The target was a cupin type-2 domain-containing protein from Phanerochaetaceae.

Target sequence: MTANRDSLPYRISTSELPAESFRTIPHPLNPECIRQSFSLGDACGLTKLGVHVCRVAPHTQSSVLHWHSNEDEWIYILEAGGSGATVIIQAGDDAALKEEKAQKGDFFAFPAGKRISHALRAGDQELVYLCSGSRLEMDVCTYPSVGKSLVIDRTKGGSNWFVNESAKERW

Starting minibinder sequence: SEESARRDRELIESLEALAALDPSDPDDRREIDRSSSYLRYRHHKRRSSSSPEVVARARELLARISALQ

A model of the two together, with the target as the first chain:
């Protein structure tokens, strides 16, 4: 059924990936946030890390601002064009958003549990970046701006589902 | 060549197996997402070596897999 994991490559040249290799991913919480994604990690047999190369069209946002309870996430910008891209930061769930310039060669790290919600927006030219995150069996991805969290359950038979923040009850 | 034909059969069989999975089953869902990147990449790498018939079939199966995601 699936490819034999022992036969998977240890190298993929991202500069040679054609557009049709990428999956188009409109965000389920805001379909105007769209990225093209290719999972390098899955293609090479990684199981404990997600690693993707992503492309974002000019003036398009990569995702809805979010942070992870149980995933270390990093991003490295490969191409952003001469005018650069923007990183959008909400440092604390109730904080105002701020926008900062992001450019080729920038590295961003978002440790698990740190409430720094983030997303990228391409400038005048296509944004290309690597993103990676640890893949533990359970995680919660929180989207403060839309009042929702995604519960991620990678255990056997488990599935991912959204919960409204308004439905939470204190223990 | 014999080797090229074998590689084409393996690609098509893998695509058919993936396209037959049930996206409402969470374990199948993860397998679809996990395997699709590699099979898209493998199709790309084989395109110039495969017959037009094999290329067309692989494209059809990949479209069905994308619809599951």
């Amino acid at each position: 059924m699936t490819a034999n994991r022992d036969s998977l490559p240890y190298r993929i040249s991202t500069s040679e990936l054609p557009a049709e290799s990428f999956r188009t991913i409109p965000h389920p919480l805001n379909p105007e946030c769209i990225r093209q994604s290719f999972s390098l990690g899955d293609a090479c047999g990684l199981t404990k890390l997600g690693v993707h190369v992503c492309r974002v069209a000019p003036h398009t946002q990569s995702s809805v601002l979010h942070w992870h309870s149980n995933e270390d996430e990093w991003i490295y910008i490969l191409e952003a064009g001469g005018s650069g891209a923007t990183v959008i930061i909400q440092a604390g769930d109730d904080a105002a958003l701020k926008e900062e310039k992001a450019q080729k060669g920038d590295f961003f790290a978002f440790p698990a549990g740190k409430r720094i919600s983030h997303a990228l927006r391409a400038g005048d030219q296509e944004l290309v970046y690597l993103c990676s995150g640890s893949r533990l069996e359970m995680d919660v991805c929180t989207y403060p701006s839309v009042g929702k969290s995604l519960v991620i359950d990678r255990t056997k038979g488990g599935s991912n589902w959204f919960v409204n923040e308004s439905a939470k009850e204190r223990w | 060549s014999e080797e090229s034909a074998r590689r084409d059969r393996e690609l098509i069989e893998s695509l058919e197996a993936l396209a037959a999975l049930d996206p409402s089953d969470p374990d199948d869902r993860r397998e679809i997402d996990r395997s699709s990147s590699y099979l898209r990449y493998r199709h790309h790498k084989r395109r110039s070596s495969s017959s037009p018939e094999v290329v067309a079939r692989a494209r059809e199966l990949l479209a069905r897999i994308s619809a599951l995601q």

All structures and all changes in binding described here were computed, and none was checked by experiment.

The first variant carried R30F in binder helix 2, where Arg30 hydrogen-bonded to the backbone of target Asp153, Thr155 and Gly158 and lay against Arg154. It ranked far worse than the starting design. Phe30 made no lasting contact with the target, probably because a phenyl ring cannot donate the hydrogen bonds that a guanidinium group offers to exposed backbone.

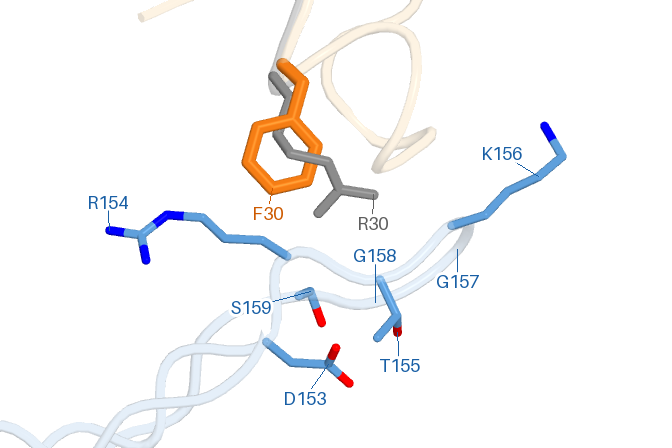
R30F is shown near target Asp153 to Ser159, with the old side chain gray, the new one orange and target residues blue. Only one of the repeated predictions is pictured each time, with dashes for its possible hydrogen bonds; the description keeps to bonds found in a majority of the models.

D33E and R34N were combined in helix 2. Binder Asp33 only grazed target Arg23 and Asp42, while binder Arg34 rested on Asp42, near the like charge of target Arg5. The pair was predicted to diminish binding. Glu33 formed a salt bridge with target Arg23 and Asn34 stayed against Asp42, but binder Gln69 lost its backbone hydrogen bond to Arg23. The new bridge may have competed for that arginine.

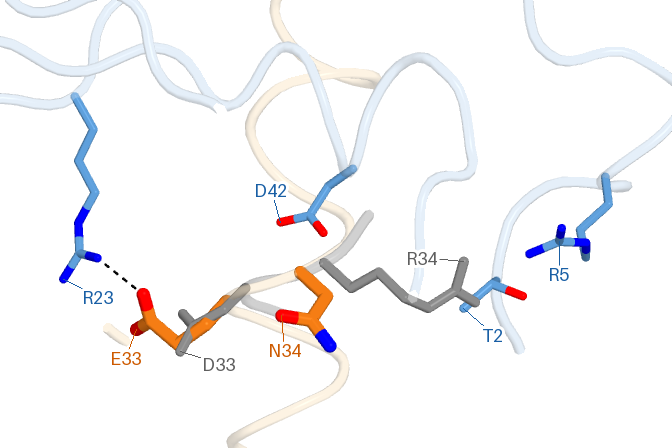
D33E and R34N are shown with target Arg5, Arg23 and Asp42.

L21Y altered a binder loop residue that had no persistent target contact. The ranking was essentially unchanged, and the starting design remained the running best. Tyr21 reached target Thr2, and binder Lys45 paired with target Glu16, without evident benefit.

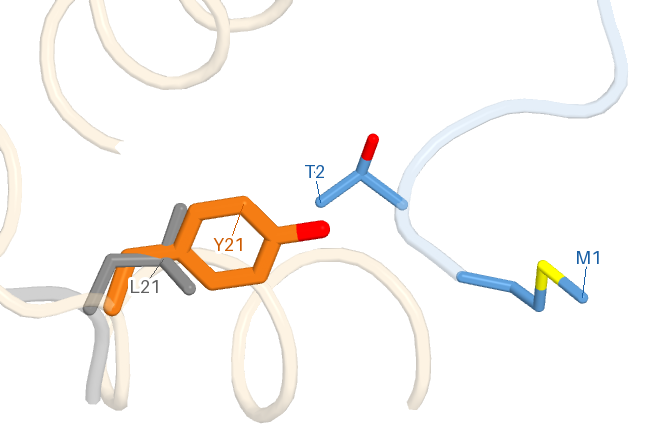
L21Y is shown beside target Met1 and Thr2.

S14T changed a helix 1 serine that brushed target Met1, and Q69R changed the binder's C-terminal glutamine, which lay against target Arg23 and made a backbone hydrogen bond to it. Together they were computed to be unfavorable. Thr14 remained peripheral, whereas Arg69 lost the hydrogen bond and brought positive charge close to Arg23. Repulsion was a plausible cause, although the substitutions were not separated.

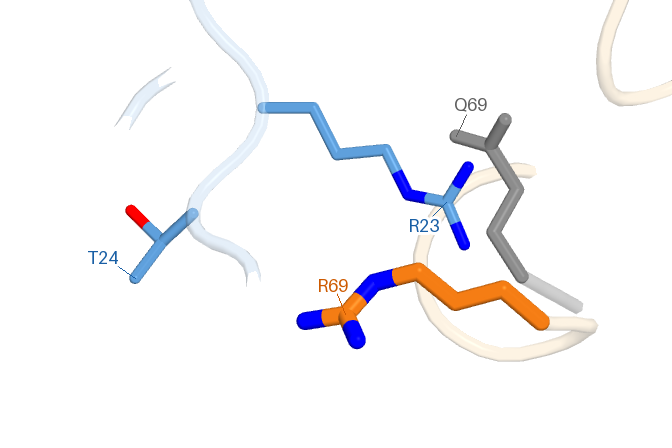
Q69R is shown with target Arg23 and Thr24.

The next variant joined D33N, at the helix 2 position skirting target Arg23 and Asp42, to R47K, whose arginine formed a salt bridge with target Glu20. It ranked about level with the running best and was not kept. Asn33 stayed marginal and Lys47 preserved the bridge, suggesting that either cation could serve there.

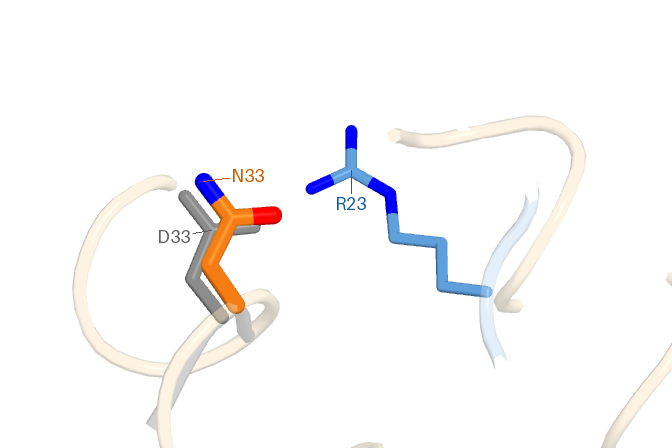
D33N is shown next to target Arg23.

Y38L replaced a helix 2 tyrosine that sat against target Ala3, Leu8, Pro9 and Ala43. The substitution was predicted to boost binding and gave a new running best. Leu38 retained the contacts with Leu8 and Ala43, while binder Glu10 gained a hydrogen bond to target Asn4 and binder Ala17 met target Thr2. The smaller side chain may have fitted this nonpolar patch while letting the target's N-terminal segment settle against helix 1.

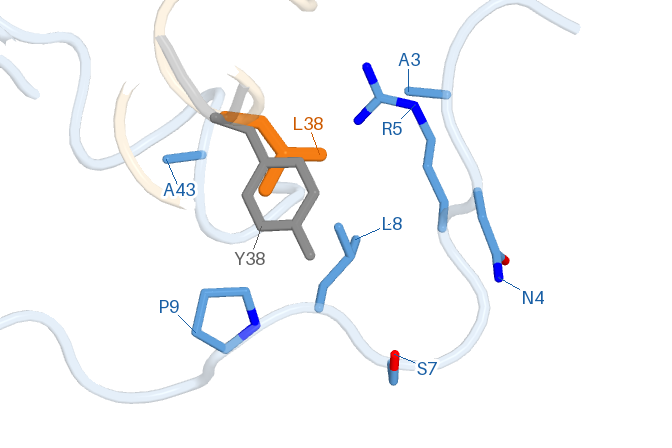
Y38L is shown among target Ala3, Leu8, Pro9 and Ala43.

On this Leu38 background, A17P replaced the helix 1 alanine touching target Thr2. The variant ranked worse. Pro17 only grazed target Met1, and despite new contacts along helix 2, binder Glu10 and Leu21 parted from target Asn4 and Thr2, respectively. Proline lacks the amide hydrogen used in helical hydrogen bonding and probably distorted helix 1.

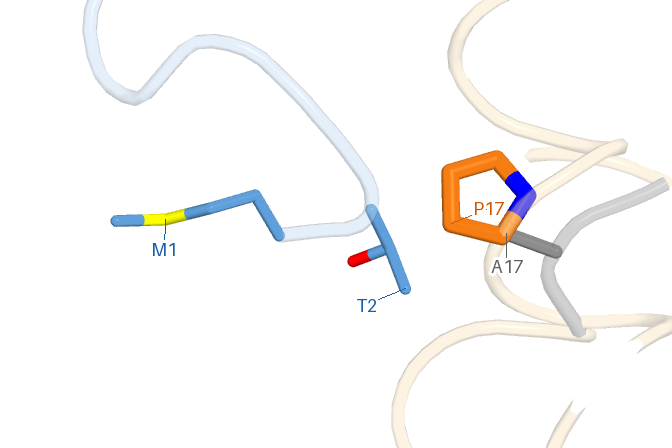
A17P is shown with target Met1 and Thr2.

R30Y and R34E exchanged two binder arginines, the first bonded to the backbone of target Asp153, Thr155 and Gly158 and the second lying against target Arg5. The combination was computed to be strongly unfavorable. The binder could not be placed reliably on the target, so no new contacts could be assigned. Loss of the Arg30 hydrogen bonds was a likely contributor, given R30F.

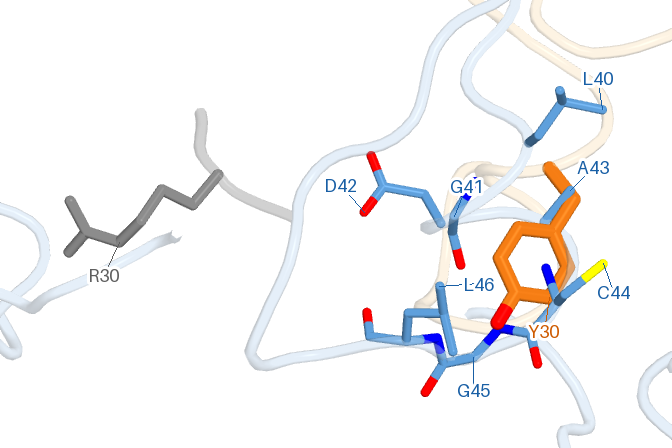
R30Y is shown with the variant superimposed on the earlier design's pose, near target Leu40 to Leu46.

E31I removed a helix 2 glutamate that touched and hydrogen-bonded to target Thr2. Predicted binding diminished. Ile31 found no stable partner, binder Ala17 and Leu18 also left Thr2, and binder Glu10 lost its hydrogen bond to target Asn4. The carboxylate appeared to help hold the target's N-terminal segment in place, a polar role that isoleucine could not fill.

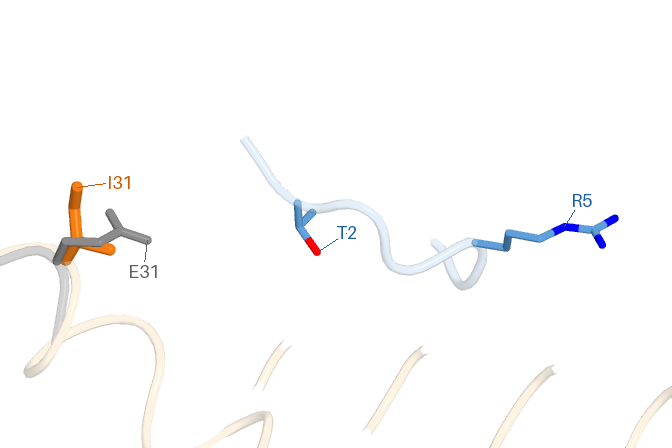
E31I is shown near target Thr2 and Arg5.

A17Y and R47Y were introduced together, at the alanine against target Thr2 and the arginine paired with target Glu20. This variant ranked worse than the running best. Tyr17 hydrogen-bonded to the backbone of target Met1, but Tyr47 made no steady contact, and binder Glu10 and Leu18 lost target Asn4 and Thr2. Either the missing salt bridge or crowding at helix 1 could have been responsible.

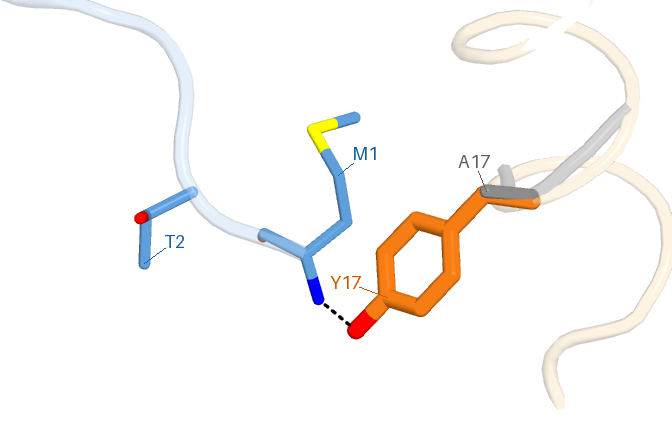
A17Y is shown beside target Met1 and Thr2.

H44I replaced a helix 2 histidine that touched target Pro18 and hydrogen-bonded to the backbone of Glu16, and A58V changed a helix 3 residue without steady target contact. The pair was computed to be favorable, and both were carried forward. Ile44 lay against target Pro18 and Glu20, while Val58 remained unengaged. Binder Leu38 and Leu39 gained contacts with target Arg5 and Ala3, and binder Arg40 bonded to the backbone of target Glu20. Nonpolar packing over the proline ring may have helped, although an indirect effect of Val58 could not be excluded.

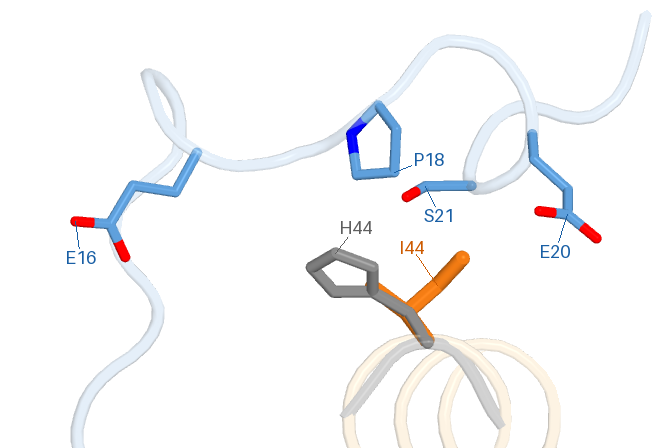
H44I is shown with target Glu16, Pro18 and Glu20.

R34Y and I44F followed, replacing the arginine beside target Arg5 and the isoleucine on target Pro18 and Glu20. The variant ranked better and became the running best. Tyr34 lay against target Arg5 and Asp42, made a backbone hydrogen bond to Arg5, and bonded to the backbone of Gly45 and Leu46. Phe44 covered target Glu16 and Pro18. Relief of charge repulsion, new hydrogen bonds and aromatic packing on proline were all plausible contributors, but neither substitution was tested alone.

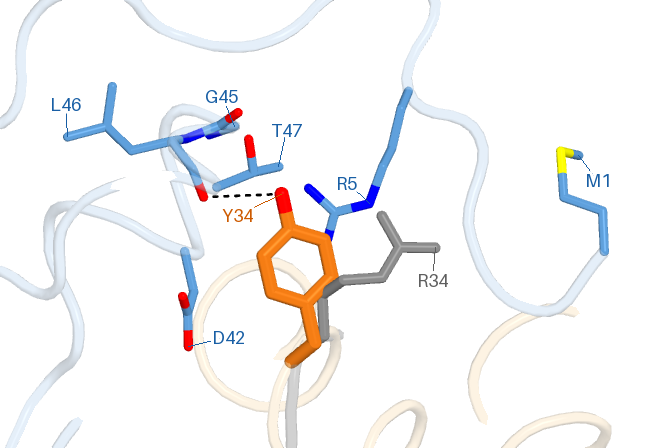
R34Y is shown among target Arg5, Asp42, Gly45 and Leu46.

R40L changed a helix 2 arginine that rested on target Ser21. It was predicted to diminish binding. Leu40 still touched Ser21, but hydrogen bonds from binder Tyr34 to target Arg5 and from binder Ser37 to target Ser39 disappeared. The local contact did not explain the result, and the losses elsewhere suggested a shift of the helix.

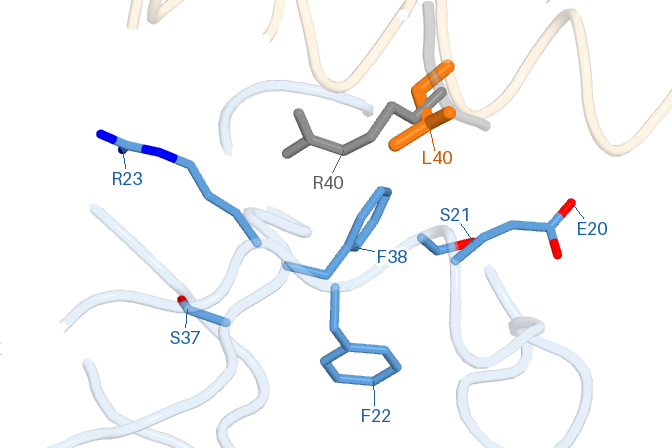
R40L is shown near target Glu20, Ser21, Arg23 and Phe38.

R30L was paired with F44Y, altering the arginine bonded to the target backbone around Thr155 and the phenylalanine on target Glu16 and Pro18. The result ranked far worse. Leu30 had no lasting contact, Tyr44 kept only Pro18, and helix 1 lost contacts with target Thr2 and Asn4. As with the aromatic replacements, loss of the Arg30 hydrogen bonds was the likeliest cause, leaving the effect of Tyr44 uncertain.

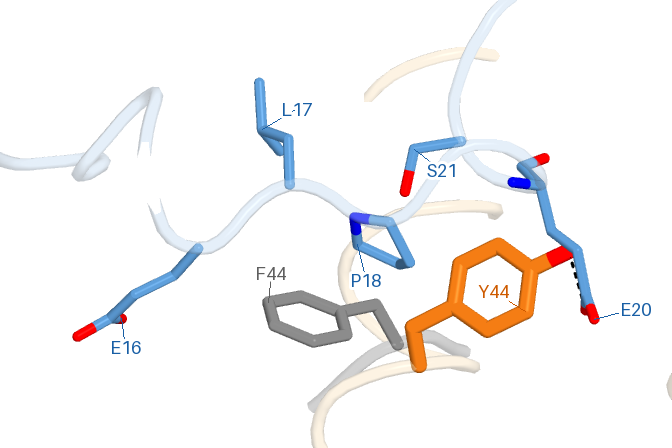
F44Y is shown with target Glu16, Pro18 and Glu20.

R40Q and Q69D replaced the binder residues contacting target Ser21 and Arg23, respectively. Binding was predicted to diminish sharply. Gln40 kept Ser21 and added a hydrogen bond to the backbone of target Glu20, but Asp69 scarcely reached Arg23 despite its complementary charge. Binder Glu10, Leu21 and Tyr34 also lost interactions. Disruption of the terminal contact may have contributed, as with Q69R.

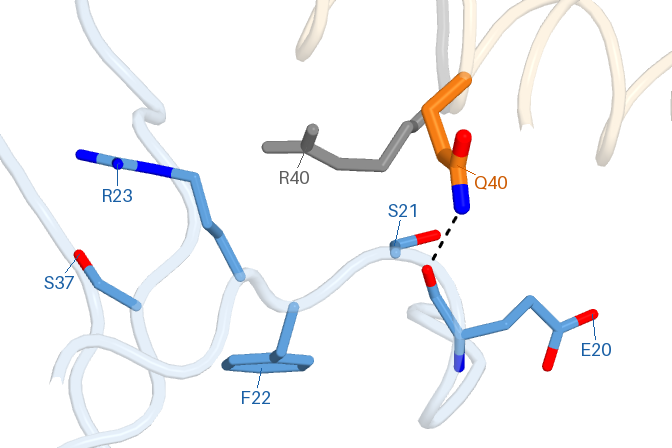
R40Q is shown beside target Glu20, Ser21 and Arg23.

E31T and Y34S shortened the glutamate bonded to target Thr2 and the tyrosine spanning target Arg5, Asp42, Gly45 and Leu46. They were computed to be highly unfavorable. Thr31 hardly touched Thr2, Ser34 retained only Asp42, and helix 1 again lost contacts. Both new residues carried hydroxyl groups but were probably too short to reach the former partners.

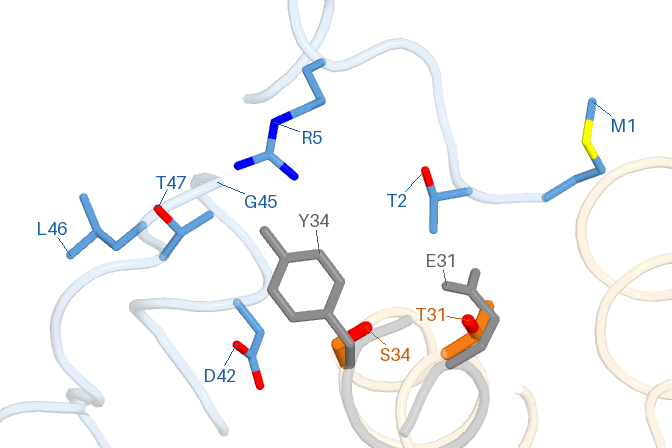
E31T and Y34S are shown with target Thr2, Arg5, Asp42, Gly45 and Leu46.

S35E changed a helix 2 serine at the fringe of target Thr2, Ala3 and Arg5, while R59H changed a helix 3 arginine that formed a salt bridge with target Glu20. This variant ranked far worse than the running best. Glu35 hydrogen-bonded to Thr2, but His59 made no steady contact, and binder Glu10, Leu18 and Leu21 lost interactions with the target's N-terminal segment. The broken bridge, displacement of that segment, or both may have outweighed the new bond.

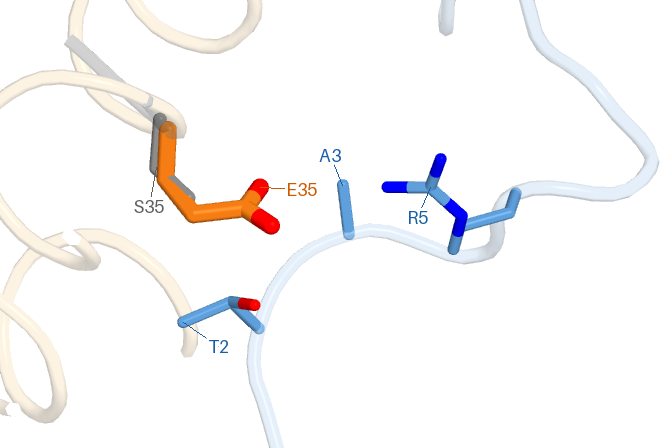
S35E is shown near target Thr2, Ala3 and Arg5.

The best design overall carried R34Y, Y38L, H44F and A58V relative to the start. It ranked far better than the starting design, and its interface was modelled with confidence.

Final sequence: SEESARRDRELIESLEALAALDPSDPDDRREIDYSSSLLRYRHFKRRSSSSPEVVARVRELLARISALQ

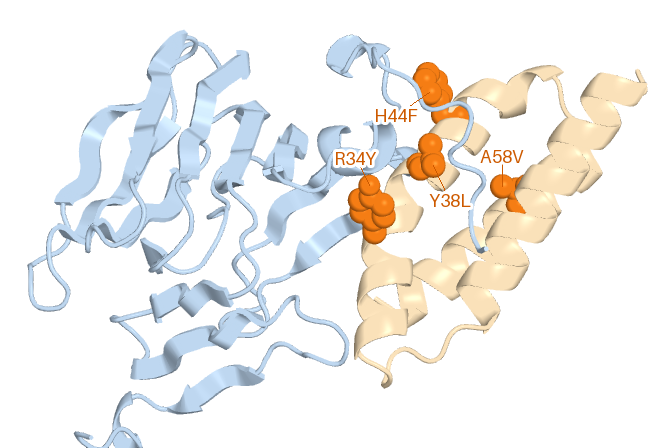
The whole final complex is shown with the target pale blue, the binder pale orange and side chains that differ from the start as orange spheres.

The predictions favored an interface carried by binder helix 2. Arg30 supplied hydrogen bonds to the target backbone at Asp153, Thr155 and Gly158, and every variant lacking it ranked far worse. Leucine was preferred to tyrosine at position 38, against target Leu8 and Ala43, and glutamate suited position 31, against target Thr2. Tyr34, reaching the backbone of target Gly45 and Leu46, and Phe44, over target Pro18, were favored as a pair. Binder Ser37 and Tyr41 both contacted target Phe38 but were never varied.

Around this core, the predictions favored cations at binder positions 47 and 59 facing target Glu20 and glutamine at 69 facing target Arg23, all inferred from paired substitutions, together with arginine at 40 and alanine at 17. They argued against proline in helix 1, positive charge beside target Arg23, and short or nonpolar replacements for long hydrogen-bonding side chains. An added polar contact was generally not enough when helix 1 lost its hold on target Thr2 and Asn4.